The surface that this binder covers is mostly helical: a stretch of leucine, valine, alanine and glycine side by side with a tryptophan and a scattering of polar and charged residues. It belongs to an HPt domain-containing protein from Nitrogeniibacter mangrovi, and the sequence used here may be a single domain of that protein.

Target sequence: MNLETLEALGDASVPRLEDDSEAERQALARWLHSTKGALASVGLQALAKAIEEAERDVSDGAVPAPRVNDTVEAIGRRLGPAVAELRRYLETPVCSG

Starting binder, an 80-residue minibinder with four helices: SPEIARRLVAELERKFEENPNLGQKVFNEVARRARRGEGLSQEELLEIIERVFAEEGIDMAEVLAELRELLRRAEAAAAQ

This is the structural model for those sequences.
Amino acid sequence: MNLETLEALGDASVPRLEDDSEAERQALARWLHSTKGALASVGLQALAKAIEEAERDVSDGAVPAPRVNDTVEAIGRRLGPAVAELRRYLETPVCSG
Amino acid sequence: SPEIARRLVAELERKFEENPNLGQKVFNEVARRARRGEGLSQEELLEIIERVFAEEGIDMAEVLAELRELLRRAEAAAAQ
């Protein structure tokens, strides 16, 4: 599986490890890394942390593919609770007054 | 106001909790943009959420409009 294939199919679902190859794991790790950065930049730090943990699992060959896939799938379901962190940006006192 | 922001975010969080597939759909769109090397702003995140809710027939337009206004004001204050 390559990045272009993932992009073409990714509109509907999160990538999964099908063959559990080194190439698939590397592609998933890059995908997670990019997504972590995007979520951190908008202030969803708890979700970015969960993605960082998933990155470690993907990179650890001892973690089996079904477990990795479950972890990545569960991240999306965590988005709702994570949006509570936006309060910090909306509640932060303004500098001017 | 902090109270208004807290209430609006809580309402949004509740809708995600009631509809678990919404979080997945928002996450997928964020991930898609990240794969393209595109930056993501908080305003764009709220636009994605707004679009996903509309697609699923969940009426949160007023809540999301208020959150976007609060975010715009916070960003303007931070730029000073």

In the starting model, binder helix 1 lies along the target from L79 to E91. Helix 2 sets F27 among target W31, T35, L39, I51, I75 and G76, while binder L40, Q42 and L45 gather around target V42. All structures and effects described here come from comparing computationally predicted complexes, and none was measured. Each candidate is made from the current lead, the best design up to that point, and judged against it. Substitutions always refer to the binder.

The first candidate, A31G, is predicted to stabilize the complex greatly. In helix 2, the alanine rests against target W31 and T35, whereas the glycine hardly reaches them. Giving up contact and losing a good helix former would usually be a cost, so the likely explanation is that even a methyl group crowds this spot. A31G becomes the current lead.

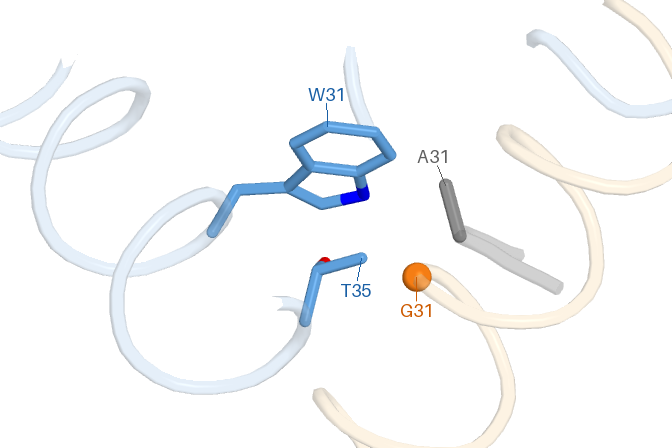
A31G beside target W31 and T35, with the old side chain in gray, the new one in orange and target residues in blue. Each close-up shows one of several predicted models, with close polar atoms joined by dashes; only those that persist from model to model count as bonds in the text.

N21E+R35A is expected to enhance affinity. Both sites are in helix 2, and position 21 has no lasting target contact as either residue. Binder R35 gives up a salt bridge with target E7, leaving an alanine that only brushes target W31 and S34, while binder Q24 gains a backbone hydrogen bond with target G76. The salt bridge is evidently dispensable, but neither substitution can be credited separately. Both join the current lead.

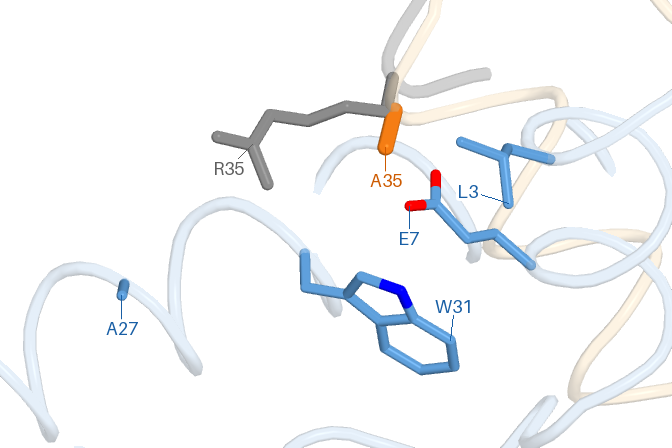
R35A with target L3, E7, A27 and W31.

With S41T, predicted binding is essentially unchanged. This binder loop position grazes target V42 as serine and as threonine, so the added methyl seems to find little to do. Elsewhere, binder E13 gains a salt bridge with target R87, and binder N28 loses a hydrogen bond to the backbone of target A12. The substitution is not kept.

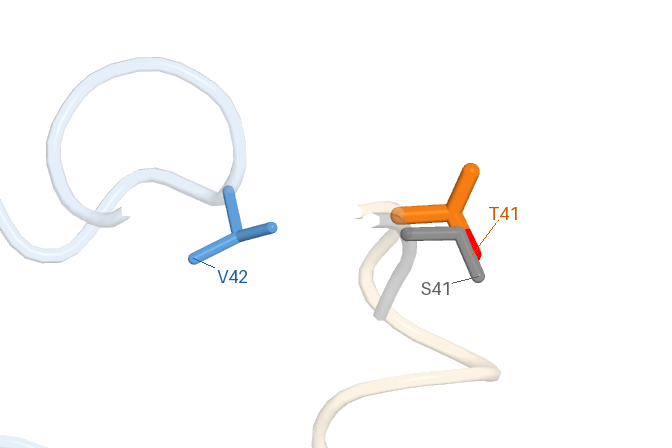
S41T next to target V42.

G31R is predicted to destabilize the complex severely. The glycine sits just off target W31 and T35, and with arginine in its place the model cannot settle on a reliable binding arrangement. There are no new contacts to interpret, but a long, charged side chain plausibly has no room where even alanine fares worse than glycine.

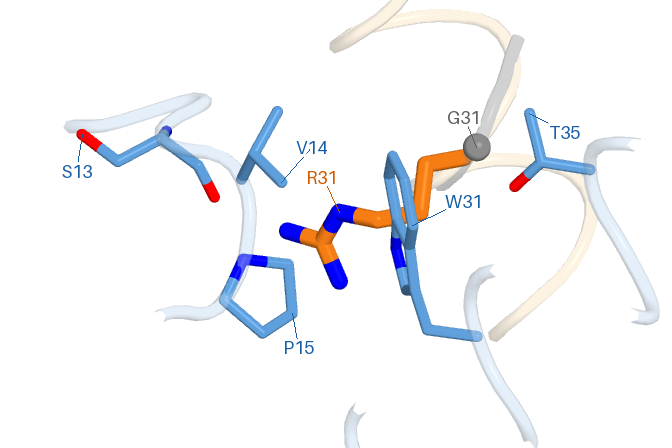
G31R laid onto the earlier design's pose, with target S13, V14, P15, W31 and T35.

The next candidate, F16N, is expected to reduce affinity. The helix 1 phenylalanine covers target L79 and G80. Asparagine still meets L79 and adds a hydrogen bond to the backbone of target G76, but the binder shifts. Binder F27 and I49 pick up nonpolar contacts, while binder A5, E13 and Q24 lose their links to target L90, A84 and G76, respectively. A polar bond appears to be a poor exchange for a ring lying over this leucine and glycine.

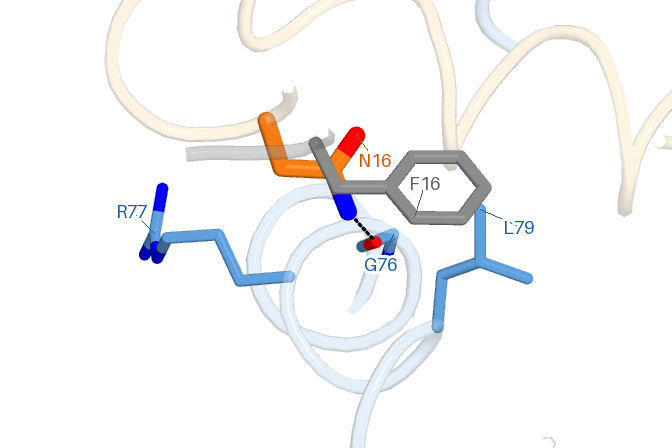
F16N with target G76, R77 and L79, the old binder laid onto the new pose.

Q24V+L40F leaves expected affinity about where it was. In helix 2, V24 preserves the backbone hydrogen bond with target G76 and extends its contact to target R77. In the loop, F40 lies against target A38 and V42 as leucine does, but lacks the backbone hydrogen bond to target S41. Salt bridges from binder R6 and E13 to target E91 and R87 also appear, without net benefit. The pair could be individually neutral or could offset each other, and the current lead stays.

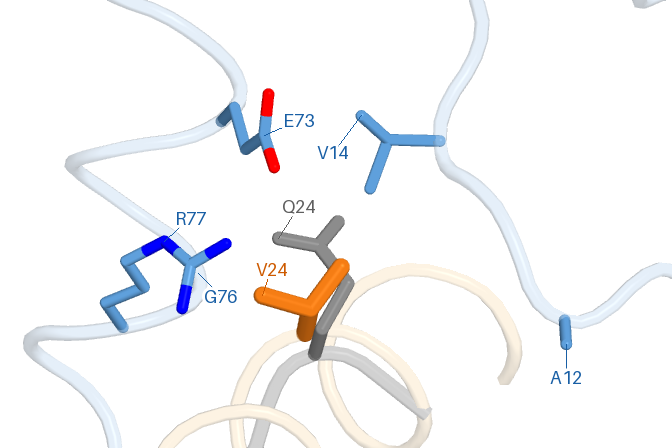
Q24V with target A12, V14, E73, G76 and R77.

For E13Y+F16Y, binding is predicted to diminish sharply. In helix 1, position 13 moves from target A84 to G80 and P81, while Y16 keeps the phenylalanine's partners, target L79 and G80. Binder A5 loses target L90, and hydrogen bonds from binder Q24 and N28 disappear. The bulk at 13 or the new hydroxyl at 16 may unseat the binder, though this pair cannot show which.

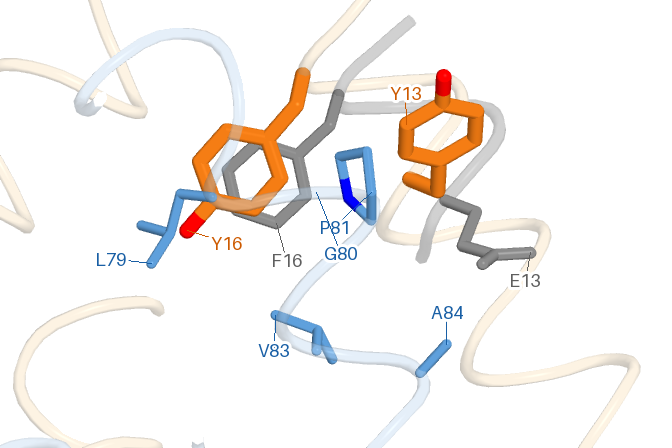
E13Y+F16Y with target L79, G80, P81, V83 and A84.

G23L is predicted to destabilize the complex by a wide margin. This helix 2 glycine only skims target G76 and L79, and the leucine variant yields no dependable pose. A position with little contact can look like a gap to fill, yet here it more likely marks helices passing too closely to admit a large side chain.

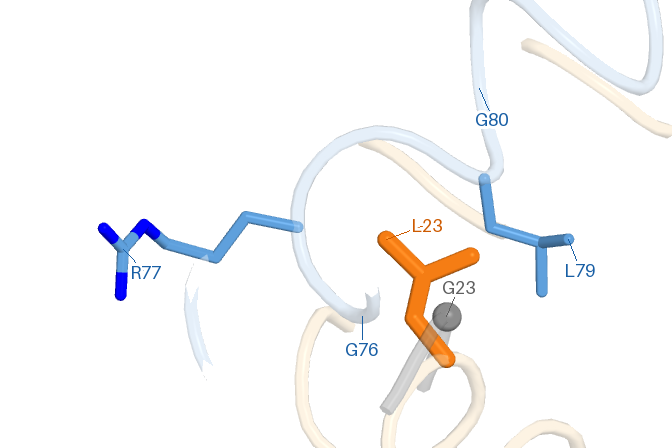
G23L with target G76, R77, L79 and G80.

On its own, Q24V is predicted to boost binding. Glutamine contacts target G76, whereas valine nestles against target V14, E73, G76 and R77 and retains the backbone hydrogen bond. Binder P20 also reaches target R77, and binder F27 reaches target V72. A compact, nonpolar side chain seems to fit well between the target valine and the carbon-rich parts of its charged neighbors. This suggests that L40F masked the benefit in the earlier pair. Q24V is carried into the current lead.

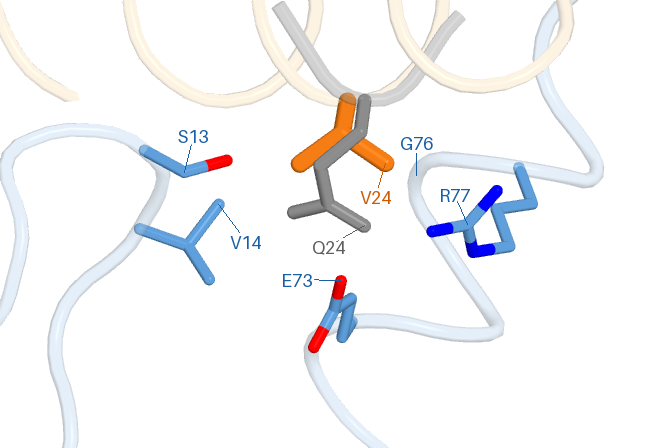
Q24V with target S13, V14, E73, G76 and R77.

A large drop in affinity is expected from V9A. The helix 1 valine presses against target A84 and R87, while alanine scarcely reaches R87. Binder R6 comes into contact with that arginine, and binder V24 loses target E73. Unlike position 31, this site appears to need its side chain to fill the space between binder and target.

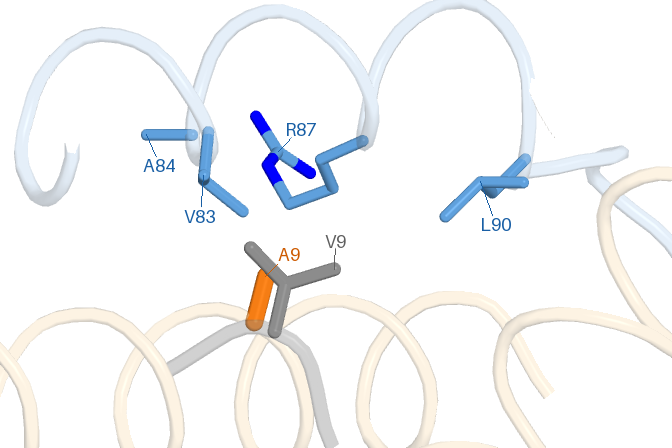
V9A with target V83, A84, R87 and L90.

L40F+E56N is predicted to leave the complex about as stable as before. Again, F40 keeps target A38 and V42 but drops the backbone hydrogen bond to target S41. Position 56, in helix 3, stays clear of the target with either residue. The larger ring brings no evident advantage in either pairing, and neither substitution is adopted.

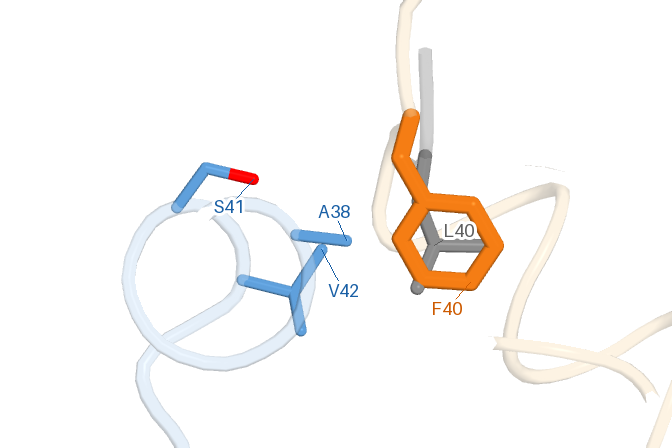
L40F with target A38, S41 and V42.

L46I makes no appreciable difference to predicted binding. Both leucine and isoleucine at this helix 3 position make only glancing contact with target L86. Moving the branch point probably matters little for a side chain so lightly engaged, and the current lead is retained.

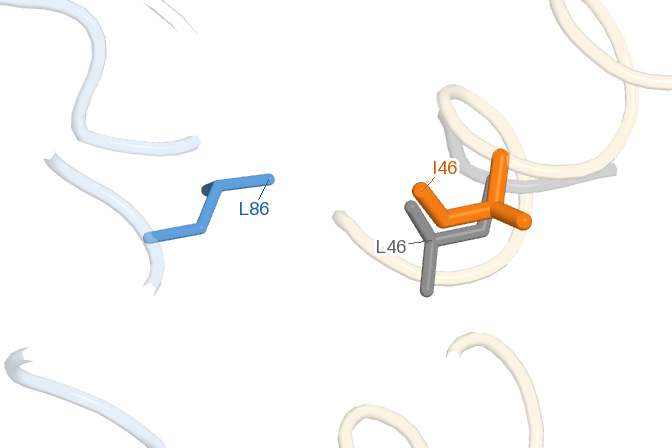
L46I near target L86.

With R32E, expected affinity holds steady. The helix 2 arginine lies against target E7, while glutamate leaves that partner and just brushes target W31. Binder N28 also loses its hydrogen bond to the backbone of target S13. Together with the earlier removal of binder R35, this suggests that pairing a positive charge with target E7 contributes little. R32E is set aside.

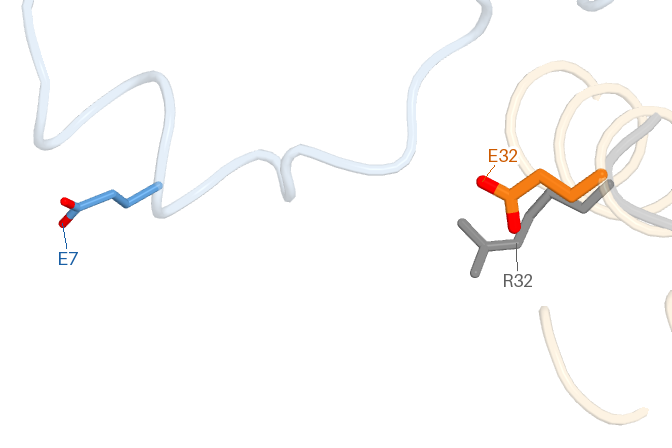
R32E near target E7.

V9Y+G23M is predicted to diminish binding drastically. It replaces the valine against target A84 and R87 and the glycine beside target G76 and L79, and no trustworthy pose results. Methionine at 23 could be enough to explain this, given the effect of leucine there, so the candidate says little about tyrosine at 9.

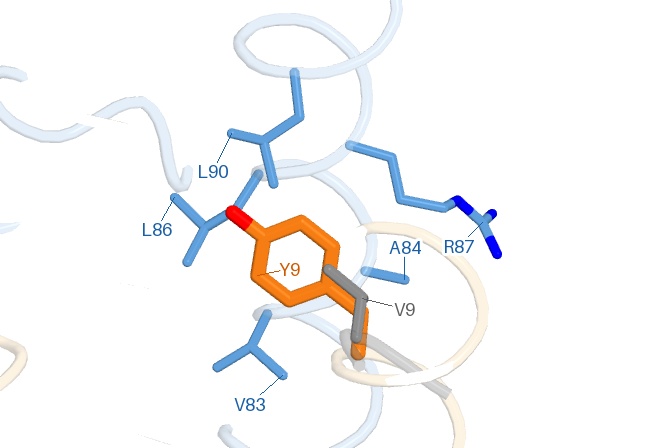
V9Y laid onto the earlier design's pose, with target V83, A84, L86, R87 and L90.

L12F is expected to reduce affinity substantially. Both side chains contact target V83 from helix 1, and the only loss elsewhere is between binder A5 and target L90. The rigid ring may pry the helix away slightly, but the contacts do not account for so large an effect.

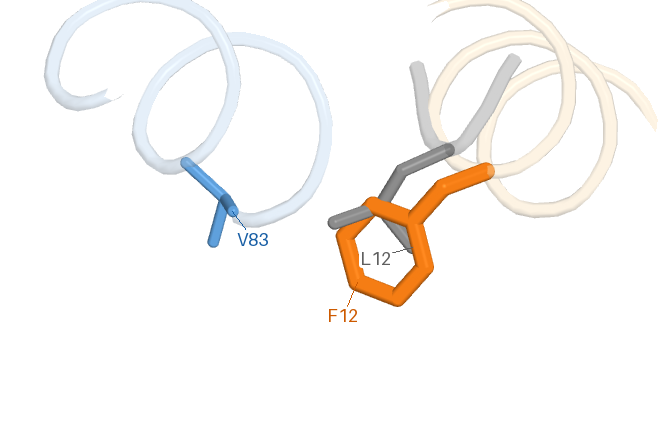
L12F against target V83.

The predicted stability of the complex is little altered by E13I+F27Y. Binder I13 keeps target A84 and adds G80 and V83, and binder V9 also reaches target V83. Binder Y27 holds target W31, T35, I75 and G76 and hydrogen-bonds to the backbone of target V72, but gives up target V14, L39 and I51. Binder V24 and N28 lose contacts too. Gains along helix 1 may balance losses around helix 2, although neither substitution is tested alone. The current lead stands.

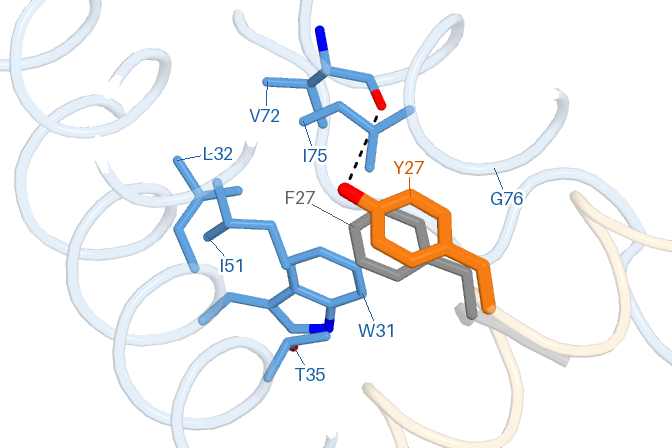
F27Y with target W31, L32, T35, I51, V72, I75 and G76.

G31P+A34G is predicted to destabilize the complex strongly. Binder P31 restores contact with target W31 and T35, while binder G34 leaves target S34 and only grazes target A38. Binder V24 loses target V14 and E73, and binder F27 loses target V72. Proline could crowd the interface or kink helix 2, and another glycine could loosen that helix, so either may be responsible.

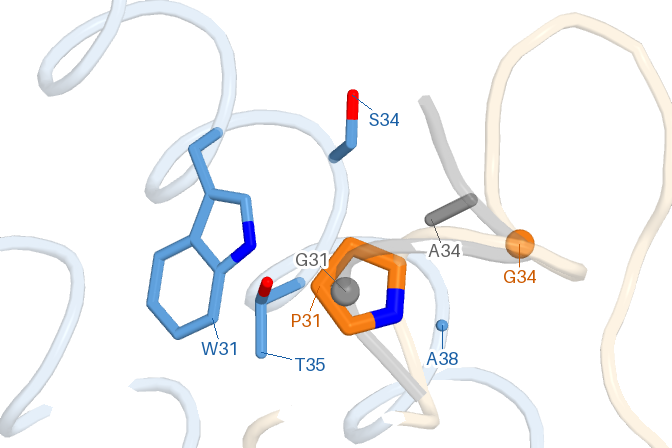
G31P+A34G with target W31, S34, T35 and A38.

G23F+G31R is expected to reduce affinity steeply. The helix 2 glycines that skirt target G76 and L79 and target W31 and T35 both give way to large residues, and the model finds no convincing way to dock the binder. G31R does this by itself, so the phenylalanine's share is unknown.

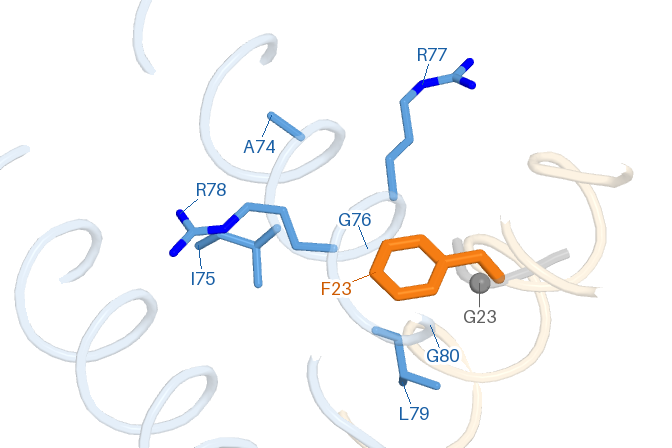
G23F laid onto the earlier design's pose, with target residues A74 through G80.

E13R is predicted to diminish binding greatly. Like the earlier tyrosine, arginine leaves target A84 for G80 and P81. Binder R6 ends up against the like-charged target R87, binder V24 loses its backbone hydrogen bond with target G76, and binder F27 loses target V72. Added positive charge near the target's arginine may hurt, but the resemblance to tyrosine suggests that size and placement matter as well.

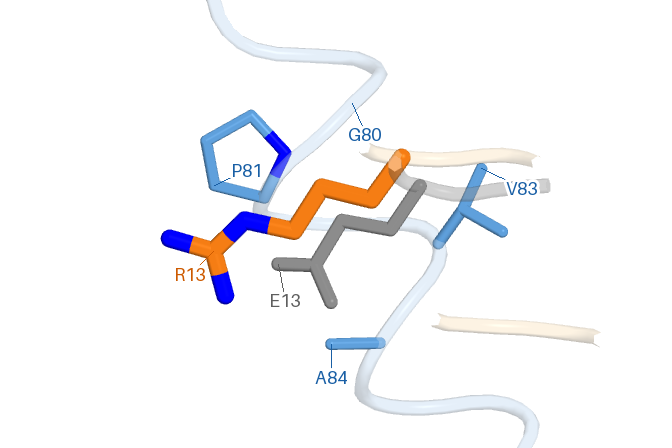
E13R with target G80, P81, V83 and A84.

The best design overall is the lead established by Q24V, carrying N21E+Q24V+A31G+R35A. Its interface is modelled with confidence, and it is predicted to bind far more strongly than the starting binder.

Final sequence: SPEIARRLVAELERKFEENPELGVKVFNEVGRRAARGEGLSQEELLEIIERVFAEEGIDMAEVLAELRELLRRAEAAAAQ

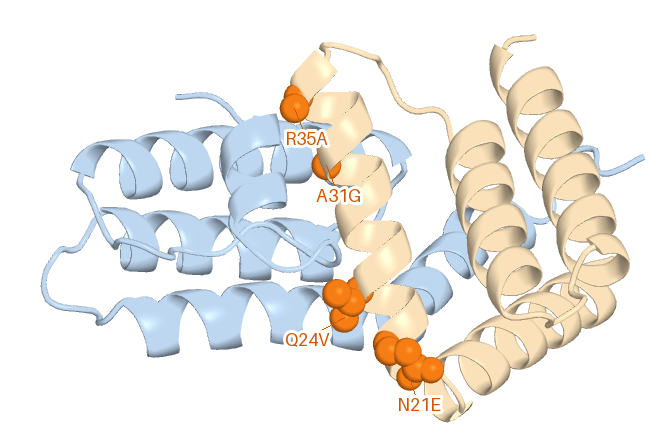
The whole final complex, with the target in pale blue, the binder in pale orange and side chains that differ from the start as orange spheres.

For this target, the predictions favor a closely fitted, largely nonpolar interface. Binder helix 2 does best with glycine at 31, facing target W31 and T35, and glycine at 23, beside target G76 and L79. Between them, a compact valine at 24 meets target V14, E73, G76 and R77, and phenylalanine at 27 occupies the mostly hydrophobic patch around target W31, L39, I51 and I75.

On binder helix 1, they favor valine at 9 against target A84 and R87, leucine at 12 against target V83, and phenylalanine at 16 over target L79 and G80. Position 13 fares best in designs where it stays on target A84, with glutamate or possibly isoleucine. Binder positions 32, 41 and 46 tolerate the substitutions tried, and a salt bridge to target E7 appears unnecessary.

The modelled results argue against bulk at binder 23 or 31, shrinking 9 to alanine, enlarging 12 to phenylalanine, putting arginine at 13 or exchanging the ring at 16 for a small polar side chain.